Client: The target is an SH3 domain-containing protein from Brevibacillus, possibly one domain of it, and the starting design is a nanobody. Both chains are numbered sequentially as shown.
Target sequence: MSNPIQGTVIKRHVTSYPTPIVCNAGDILQIIKEDEQWTGWVWCRNESGLEGWVPKRYLQVNGNLGTVQHEYNSYELTVHIGEDVTITCEESGWFLCINADNQVGWVPCECIQINT
Starting nanobody sequence: QVQLQESGGGLVQAGGSLRLSCAASGRTSSILAMGWFRQAPGTEREFVAAIYLSSGGTYYADSVKGRFTISIDKAKNTVYLQMNSLKPEDTAVYYCAAITKPSPATRYDYWGQGTQVTVSS

In silico complex, binder last:
């Protein structure tokens, strides 16, 4: 049985930023802007006009279009110092975390100390 | 490289209206989104509203939905926040902010200095 990746919040993060872009597998997004330096994220727009950061790894890119490979939600998780989280993946400076209340969202890596 | 200047704050009676403006200057072509945040003394800064420059899509915090409207004049690089049905709990310093990066490392990477809104009962 593999051990889940666990972390402890060492810096507060508050999720009051813009509402997230939500995507399902097979959705086609317009790629509006990419960094000239590789960062692993792109700014996209969906057909309904929602825009936001999407991990480039989640997209099959063809020109300025990206086909979403699996469900993605850019929602950020509010975390407070001392909380325990489960880390499910990392994308270019962000962890996708699950808190004790089973809420899922992105947290900057700098806010989390991985437990040994 | 981007400068943001808020205006339009002031004192208003409960139930009243106020319109905030945020003028962007500098490298405004890099702006992907603009938004409004607010902070009352002793509280955390909270999201109010945002608008995406390319699509015109808008988003609102639940506490202001139906009362506040964000809009943009792209020719002037100016974002507005129309605040109606104001309540004393809307009292705060209101900050304009901009997203210019396609990476979320800094989220909103430019901020204005803020404008005070005070709602009296």
């Amino acid at each position: 049985m593999s051990n889940p990746i666990q972390g402890t919040v060492i810096k507060r993060h508050v999720t009051s930023y813009p509402t997230p872009i939500v995507c399902n597998a097979g959705d086609i997004l317009q790629i509006i802007k990419e960094d000239e330096q590789w960062t692993g994220w792109v700014w996209c727009r969906n057909e309904s006009g929602l825009e936001g950061w999407v991990p480039k790894r989640y997209l099959q890119v063809n020109g300025n279009l990206g086909t979403v490979q699996h469900e993605y939600n850019s929602y950020e998780l509010t975390v407070h110092i001392g909380e325990d989280v489960t880390i499910t993946c990392e994308e270019s400076g962000w962890f996708l975390c699950i808190n004790a209340d089973n809420q899922v969202g992105w947290v900057p890596c700098e806010c989390i100390q991985i437990n040994t | 490289q981007v400068q943001l200047q808020e205006s339009g704050g002031g004192l208003v009676q409960a139930g009243g209206s106020l319109r905030l403006s945020c003028a962007a200057s500098g490298r405004t072509s890099s702006i992907l989104a603009m938004g409004w945040f607010r902070q009352a003394p002793g509280t955390e800064r909270e999201f109010v509203a945002a608008i995406y420059l390319s699509s015109g899509g808008t988003y609102y915090a639940d506490s202001v939905k139906g009362r506040f409207t964000i809009s943009i004049d792209k020719a002037k690089n100016t974002v507005y926040l129309q605040m109606n049905s104001l309540k004393p709990e809307d009292t705060a310093v209101y900050y304009c902010a901009a997203i210019t990066k396609p990476s979320p490392a800094t989220r909103y990477d430019y901020w204005g200095q803020g404008t005070q809104v005070t709602v009296s009962s």
How does the starting design sit?

Consultant: Everything said here about structure or binding comes from computation; none of it is measured. In the model, all three CDRs touch the target. In CDR1, Leu32 lies against target Lys33 and Trp43. In CDR2, Tyr52, Ser54 and Ser55 gather around target Glu51, with Arg45 and Gly49 close by, while Tyr59 touches target Thr19 and Leu50. CDR3 covers an aromatic patch: Pro104 rests on target Trp41, Trp53 and Trp94, and Tyr108 meets target Tyr17. Framework Glu44 forms a salt bridge with target Arg12.

Client: Take Ser103Gly with Arg107Asn, both in CDR3. Ser103 makes a backbone hydrogen bond to target Trp53; Arg107 forms a salt bridge with target Glu76 and lies against Tyr17, Trp53 and Trp94. Better, worse or tie?

Consultant: Tie, by prediction, so the starting design stays the best design so far. Gly103 only grazes target Trp41, Trp53 and Tyr72, and Asn107 has no steady contact. The pose shifts, and binder Leu32 and Pro102 gain contacts with target tryptophans, which may offset the lost salt bridge.

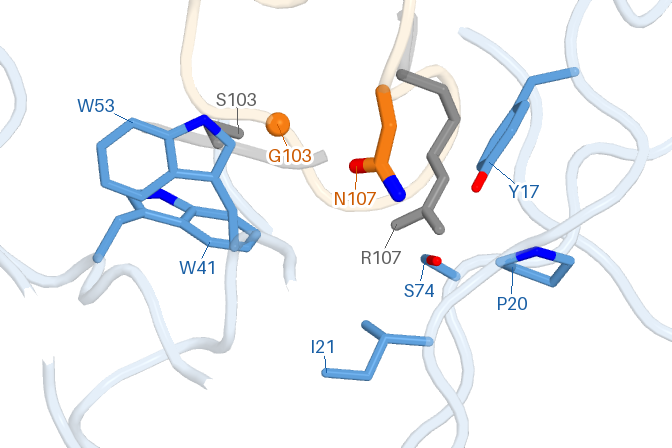
Ser103Gly and Arg107Asn near target Tyr17, Trp41 and Trp53, with old side chains gray, new ones orange, target residues blue, and the old binder laid onto the new pose. Dashes in these pictures mark polar contacts in a single prediction; the text counts only contacts that most of the models share.

Client: Now Thr106Ile with Arg107Ser. Thr106 has no steady contact in the starting design, and Arg107 has the contacts just described. How does binding shift, if at all?

Consultant: It shifts upward in the predictions, and this variant becomes the best design so far. Ile106 now lies against target Tyr17, while Ser107 merely grazes Trp94. A plausible reason is the new nonpolar contact at 106, though the pose also moves and the two mutations aren't separated.

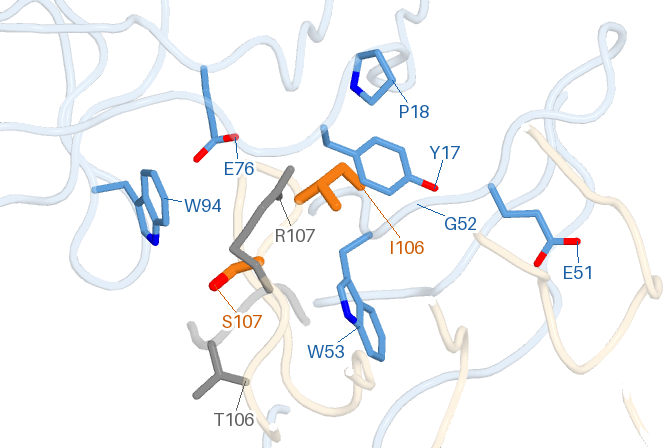
Arg107Ser and Thr106Ile near target Tyr17, Trp53, Glu76 and Trp94.

Client: Next, Leu32Ile, Ser55Ala and Tyr108Phe. Leu32 touches target Lys33, Trp43 and Trp53; Ser55 hydrogen-bonds to Glu51; Tyr108 lies against Tyr17. What is the impact on binding?

Consultant: Negative, most likely, on the computed ranking; the best design so far stands. Ile32 keeps both tryptophans but loses Lys33, Ala55 only skims Arg45 and Glu51, and Phe108 touches Tyr17 lightly. Alanine cannot replace serine's hydroxyl, so the lost Glu51 hydrogen bond probably contributes.

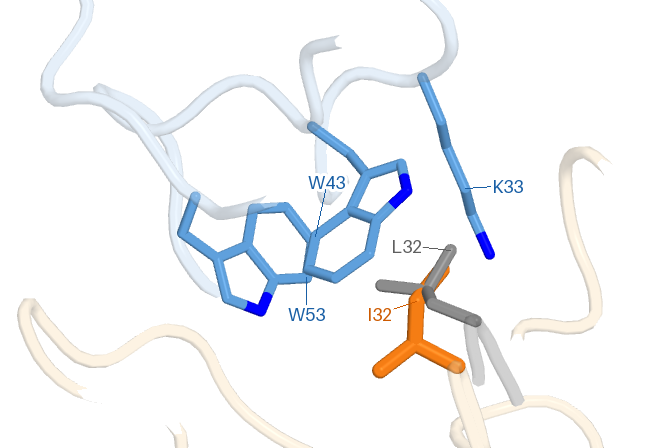
Leu32Ile beside target Lys33, Trp43 and Trp53.

Client: Leu32Phe with Pro102Ala, then. Leu32 has the same three neighbours, and Pro102, in CDR3, sits against target Asp35, Trp38, Trp41 and Trp53. Better, worse or tie?

Consultant: Far worse, as predicted, and not carried forward. The model no longer commits to a binding pose, so there are no new contacts to read. Alanine offers less nonpolar surface to the tryptophans than proline, which may matter, but Phe32 changes at the same time.

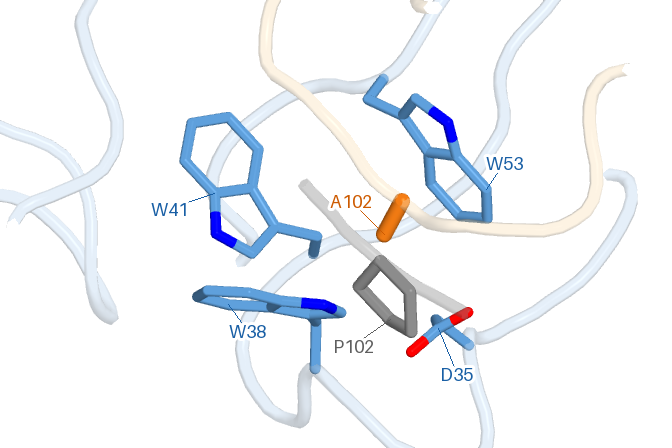
Pro102Ala near target Asp35, Trp38, Trp41 and Trp53.

Client: What about Leu32Gln with Tyr59Phe? Leu32 still touches target Lys33, Trp43 and Trp53, while Tyr59, in CDR2, just grazes Tyr17. Which way does binding shift?

Consultant: Sharply downward, by prediction, leaving the best design so far unchanged. No reliable placement emerges. Gln32 gives up nonpolar surface that faced two tryptophans, a possible cause, but the pair cannot be split.

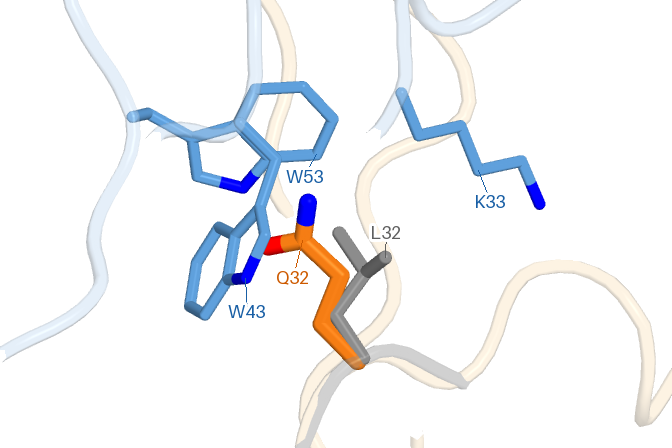
Leu32Gln near target Lys33, Trp43 and Trp53, with the variant laid onto the earlier design's pose.

Client: Consider Ser55Gly and Tyr108Arg. Ser55 hydrogen-bonds to target Glu51, and Tyr108 rests on target Tyr17. How would you describe the impact?

Consultant: Strongly negative, most likely, in the modelled ranking, and the variant is dropped. The predicted complex loses its definition. Gly55 has no side chain to reach Glu51, and Arg108 replaces an aromatic ring with a charged chain; either change could hurt.

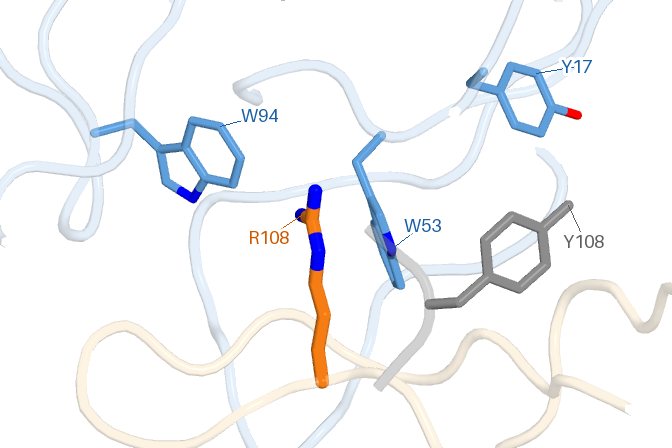
Tyr108Arg near target Tyr17, Trp53 and Trp94, with the variant laid onto the earlier design's pose.

Client: Ser103Gly returns, now with Pro104Leu. Ser103 hydrogen-bonds to target Trp94. Pro104 nestles among target Trp41, Glu91, Trp94 and Trp106, with a backbone hydrogen bond to Tyr72. Better, worse or tie?

Consultant: Much worse, the predictions say, so the best design so far holds. The binder has no dependable position. Since Ser103Gly ties in its earlier pairing, Pro104Leu is the likelier culprit, though the surrounding design has changed. Leucine is also nonpolar, so polarity is no explanation; its more flexible shape may be.

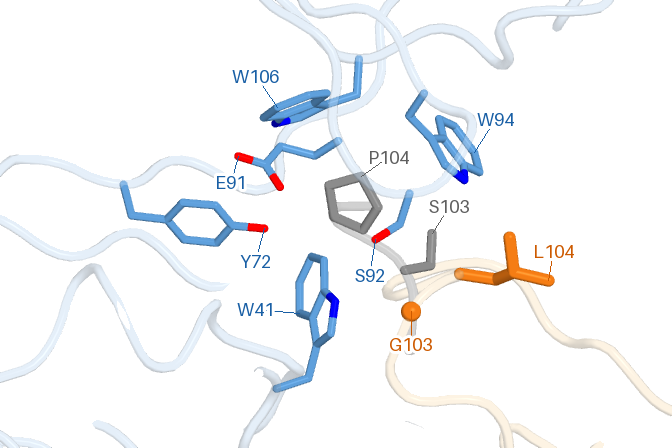
Pro104Leu and Ser103Gly near target Trp41, Tyr72, Glu91, Trp94 and Trp106, with the variant laid onto the earlier design's pose.

Client: Ser54His with Pro102Phe comes next. Ser54, in CDR2, hydrogen-bonds to target Arg45 and Glu51; Pro102 still touches Asp35, Trp38, Trp41 and Trp53. How does binding shift?

Consultant: Heavily downward, on the computed ranking; nothing is carried forward. The pose becomes uncertain. Both replacements are much larger than the originals, so crowding is a reasonable inference, without showing which one causes it.

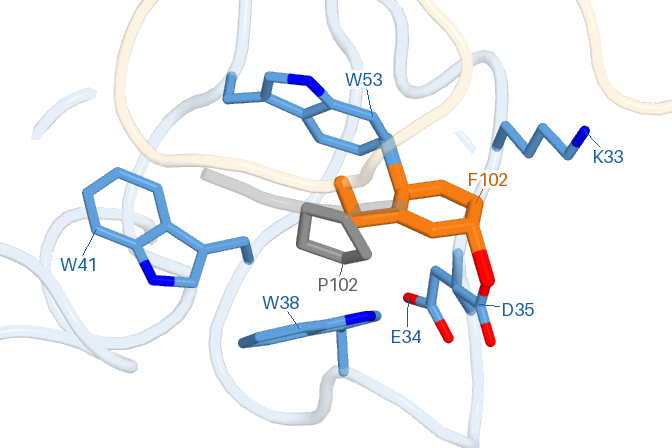
Pro102Phe near target Lys33, Asp35, Trp38, Trp41 and Trp53.

Client: And Ser30Glu, Tyr52Lys and Ser103Leu? Ser30, in CDR1, brushes target Lys33. Tyr52 lies against Trp43, Leu50 and Glu51 and its side chain hydrogen-bonds to the Glu51 backbone. Ser103 hydrogen-bonds to Trp94. What is the impact?

Consultant: Very negative, most likely, as modelled, and the best design so far remains. Confidence in the pose disappears. Opposite charges near target Lys33 and Glu51 do not rescue this variant; losing the Tyr52 ring beside Trp43 is one possible reason.

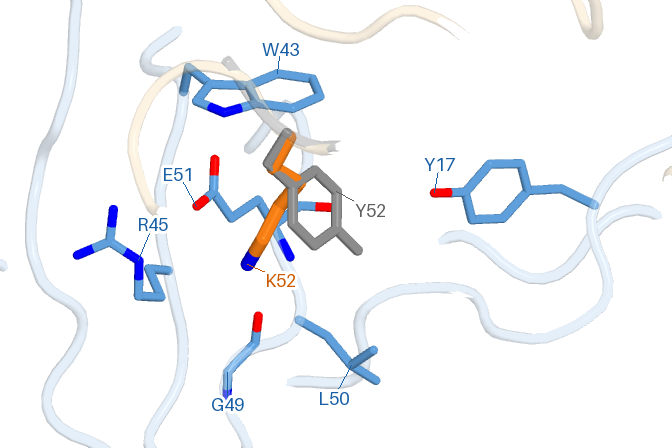
Tyr52Lys near target Trp43, Leu50 and Glu51, with the variant laid onto the earlier design's pose.

Client: Try Tyr52His, Ser55Asn and Ser103Val. The old residues keep the contacts already given: Tyr52 with target Trp43, Leu50 and Glu51, Ser55 with Glu51, and Ser103 with Trp94. Better, worse or tie?

Consultant: Far worse, again by prediction, so it is set aside. The model cannot place the binder firmly. Val103 lacks the hydroxyl of serine, which may cost the Trp94 hydrogen bond, but three simultaneous mutations leave the cause open.

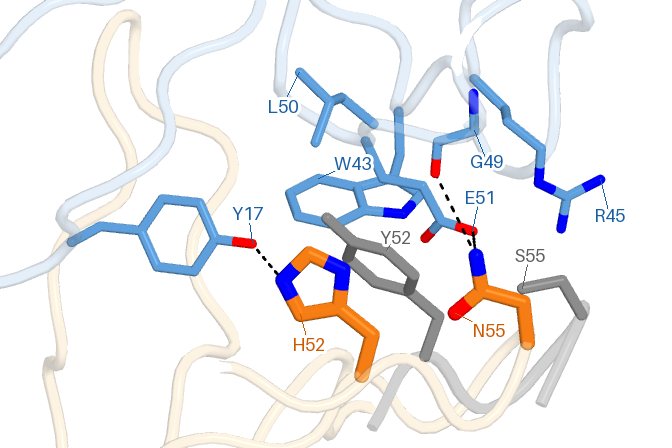
Tyr52His and Ser55Asn near target Trp43, Arg45, Leu50 and Glu51.

Client: Now Leu32Phe with Tyr52His. Leu32 touches target Lys33, Trp43 and Trp53, and Tyr52 has its usual place on Trp43, Leu50 and Glu51. Which way does binding shift?

Consultant: Downward, in the predictions, and the best design so far is kept. Here a pose survives: Phe32 meets target Lys33, Asp35 and Trp53, and His52 hydrogen-bonds to Tyr17 and Glu51 while touching Trp43. Yet binder Ser54 loses its hydrogen bonds to Arg45 and Glu51, which may outweigh those gains.

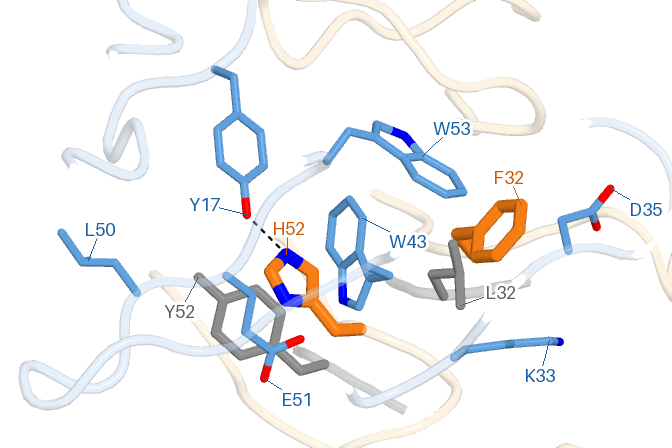
Tyr52His and Leu32Phe near target Tyr17, Lys33, Trp43, Glu51 and Trp53.

Client: Then Ser30Thr, Tyr52Phe and Ile99Met. Ser30 brushes target Lys33, Tyr52 keeps its contacts with Trp43, Leu50 and Glu51, and Ile99, in CDR3, lies against Trp43. How would you describe the impact?

Consultant: Strongly negative, most likely, on the computed ranking, so it goes no further. Phe52 retains only Trp43, Met99 moves to Trp53, and Thr30 has no steady contact. Phenylalanine lacks tyrosine's hydroxyl, so the missing hydrogen bond to the Glu51 backbone is a probable part of the loss.

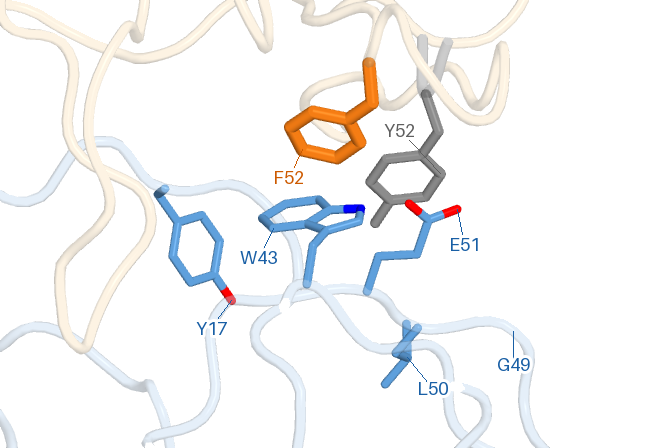
Tyr52Phe near target Trp43, Leu50 and Glu51.

Client: Next are Leu32Asn, Gly57Lys and Tyr59Glu. Leu32 touches target Lys33, Trp43 and Trp53; Gly57, in CDR2, has no steady contact; Tyr59 just grazes Tyr17. Better, worse or tie?

Consultant: Better, by prediction, and this becomes the best design so far. Asn32 hydrogen-bonds to target Lys33 and still touches Trp43. Lys57 hydrogen-bonds to the Ser48 backbone, and Glu59 hydrogen-bonds to Thr19 while touching Pro18. These added polar contacts plausibly help as a group; no single mutation earns the credit.

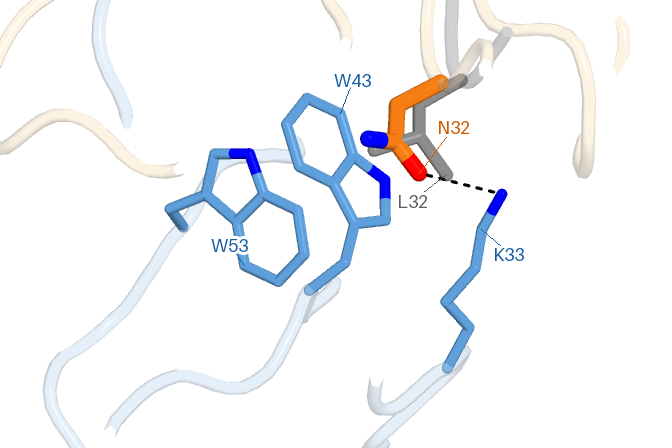
Leu32Asn beside target Lys33, Trp43 and Trp53.

Client: From there, Ile31Ser, Ser55Tyr and Pro104Arg. Ile31, in CDR1, makes a backbone hydrogen bond to target Lys33, and Ser55 hydrogen-bonds to Glu51. Pro104 touches Trp41, Glu91, Trp94 and Trp106, with backbone hydrogen bonds to Tyr72 and Ser74. How does binding shift?

Consultant: Far downward, as predicted; the best design so far is untouched. There is no trustworthy pose. Arg104 puts a long, charged chain where a compact nonpolar residue met several aromatic rings, a likely problem even with acidic Glu91 nearby, but not an isolated one.

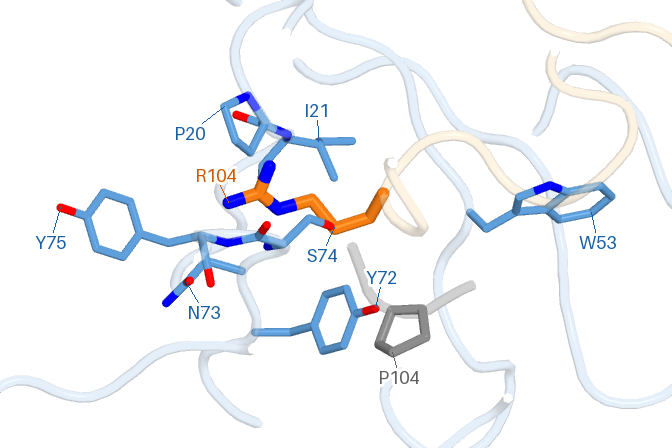
Pro104Arg near target Trp53, Tyr72, Ser74 and Tyr75, with the variant laid onto the earlier design's pose.

Client: Ala105Gly with Ser107Glu, both in CDR3. Ala105 lies against target Glu76, Trp94 and Trp106, and Ser107 grazes Trp94. What is the impact on binding?

Consultant: Positive, most likely, in the modelled ranking, and this is now the best design so far. Gly105 touches the target only lightly, but Glu107 hydrogen-bonds to Trp94. That new bond may explain the gain, though the pair is not separated. Charge matching does not: the original Arg107 paired with acidic Glu76.

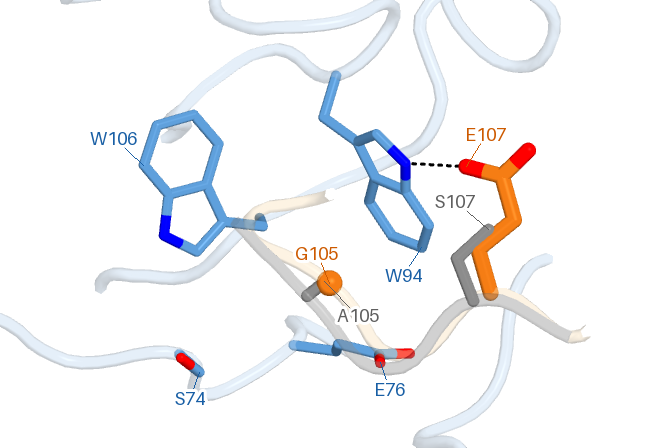
Ala105Gly and Ser107Glu near target Ser74, Glu76, Trp94 and Trp106.

Client: Arg27Ser with Tyr108Ser, then. Arg27, in CDR1, forms a salt bridge with target Asp35 and hydrogen-bonds to Gln37. Tyr108 touches Tyr17 and hydrogen-bonds to its backbone. Better, worse or tie?

Consultant: Far worse, by prediction, and not kept. Ser27 has no steady contact, and Ser108 retains a hydrogen bond to Tyr17 but not the ring contact. Serine can supply neither arginine's charge nor tyrosine's aromatic surface, so both losses plausibly matter.

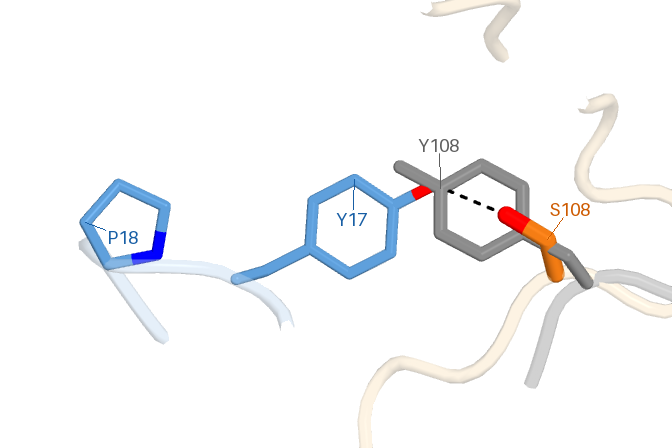
Tyr108Ser near target Tyr17 and Pro18.

Client: Asn32Trp, Lys101Leu and Pro102Met follow. Asn32 hydrogen-bonds to target Lys33 and touches Trp43. Lys101 lies against Trp38 and makes a backbone hydrogen bond to Trp53. Pro102 touches Trp38, Trp41 and Trp53. Which way does binding shift?

Consultant: Steeply downward, on the computed ranking, so the best design so far stays. The pose is no longer defined. Trp32 is far bulkier than asparagine, and crowding is possible, but the CDR3 mutations could equally be responsible.

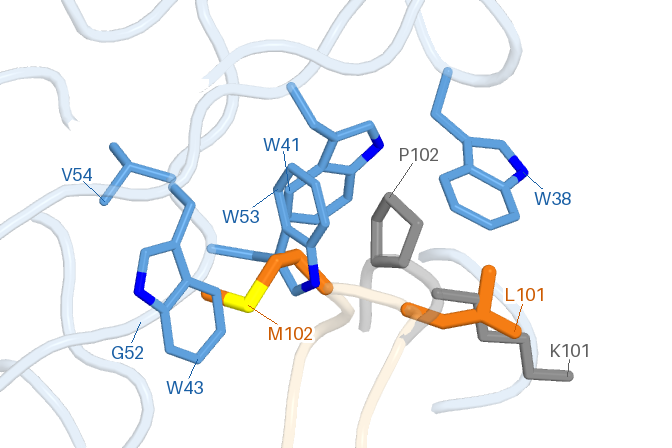
Pro102Met and Lys101Leu near target Trp38, Trp41 and Trp53, with the variant laid onto the earlier design's pose.

Client: Consider Ser55Tyr with Ile99Val. Ser55 hydrogen-bonds to target Glu51, and Ile99 lightly touches Pro18 and Trp43. How would you describe the impact?

Consultant: Negative, most likely, in the predictions; the variant is not adopted. Tyr55 lies against target Arg45 but loses Glu51, Val99 only brushes Trp43, and binder Ser54 loses its hydrogen bond to Arg45. The larger side chain at 55 probably disturbs this polar cluster.

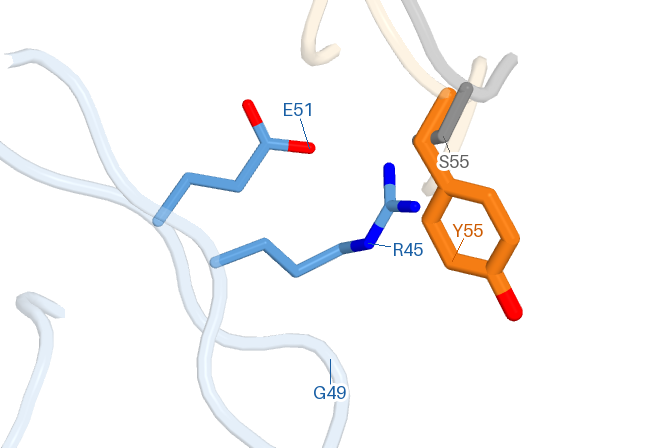
Ser55Tyr near target Arg45, Gly49 and Glu51.

Client: And Thr100Val with Gly105Phe, in CDR3? Thr100 makes a backbone hydrogen bond to target Trp53, and Gly105 grazes Ser74, Glu76 and Trp94. Better, worse or tie?

Consultant: Far worse, as modelled, and not carried forward. No clear pose remains. Phe105 places a large ring where glycine had none, so crowding is the likelier inference, but Thr100Val is not ruled out.

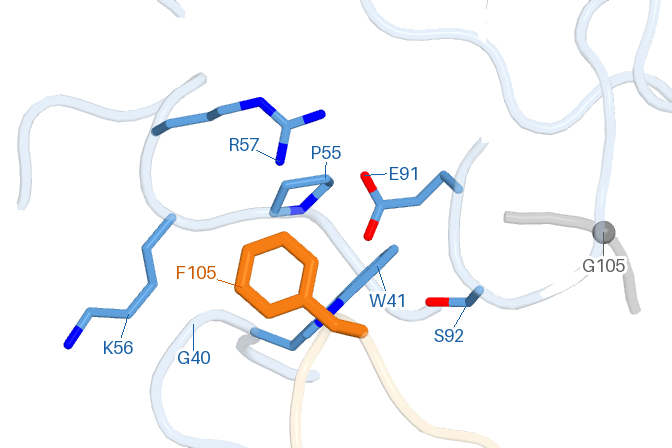
Gly105Phe near target Trp41, Glu91 and Ser92, with the variant laid onto the earlier design's pose.

Client: Which design is the overall best?

Consultant: The one with Leu32Asn, Gly57Lys, Tyr59Glu, Ala105Gly, Thr106Ile and Arg107Glu relative to the start. It is predicted to bind far better than the starting design, with a confident modelled interface.
Final nanobody sequence: QVQLQESGGGLVQAGGSLRLSCAASGRTSSINAMGWFRQAPGTEREFVAAIYLSSGKTEYADSVKGRFTISIDKAKNTVYLQMNSLKPEDTAVYYCAAITKPSPGIEYDYWGQGTQVTVSS

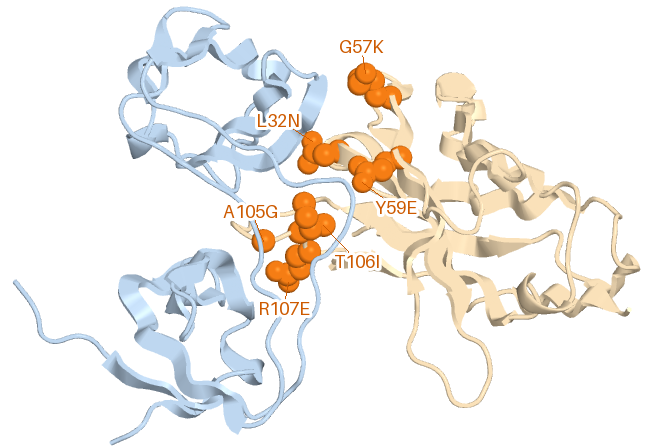
The whole final complex, with the target pale blue, the binder pale orange, and the side chains that differ from the start as orange spheres.

Client: So what does this target want from a binder?

Consultant: The predictions favor a compact, nonpolar CDR3 tip against the target's tryptophans. Pro102 and Pro104 hold that ground, and every variant replacing either ranks far worse, though always alongside another mutation. Ile106 adds nonpolar contact near target Tyr17, and Tyr108 is best left aromatic with its hydroxyl.

Around target Glu51, they favor Tyr52, which combines a ring with a hydroxyl, and small, hydroxyl-bearing Ser54 and Ser55. No substitution tried at these three positions helps, whether smaller, larger or charged.

At the edges, polar side chains that find partners look useful: Asn32 with target Lys33, Lys57 with the Ser48 backbone, Glu59 with Thr19, and Glu107 with Trp94. Arg27 appears worth keeping for target Asp35. Polarity alone is not enough, since Gln32 fails in its one pairing.

What to avoid, on these predictions, is bulk at 105, and trading the prolines or Tyr52 for flexible or charged chains. Because mutations always come in groups, each single-position lesson remains tentative.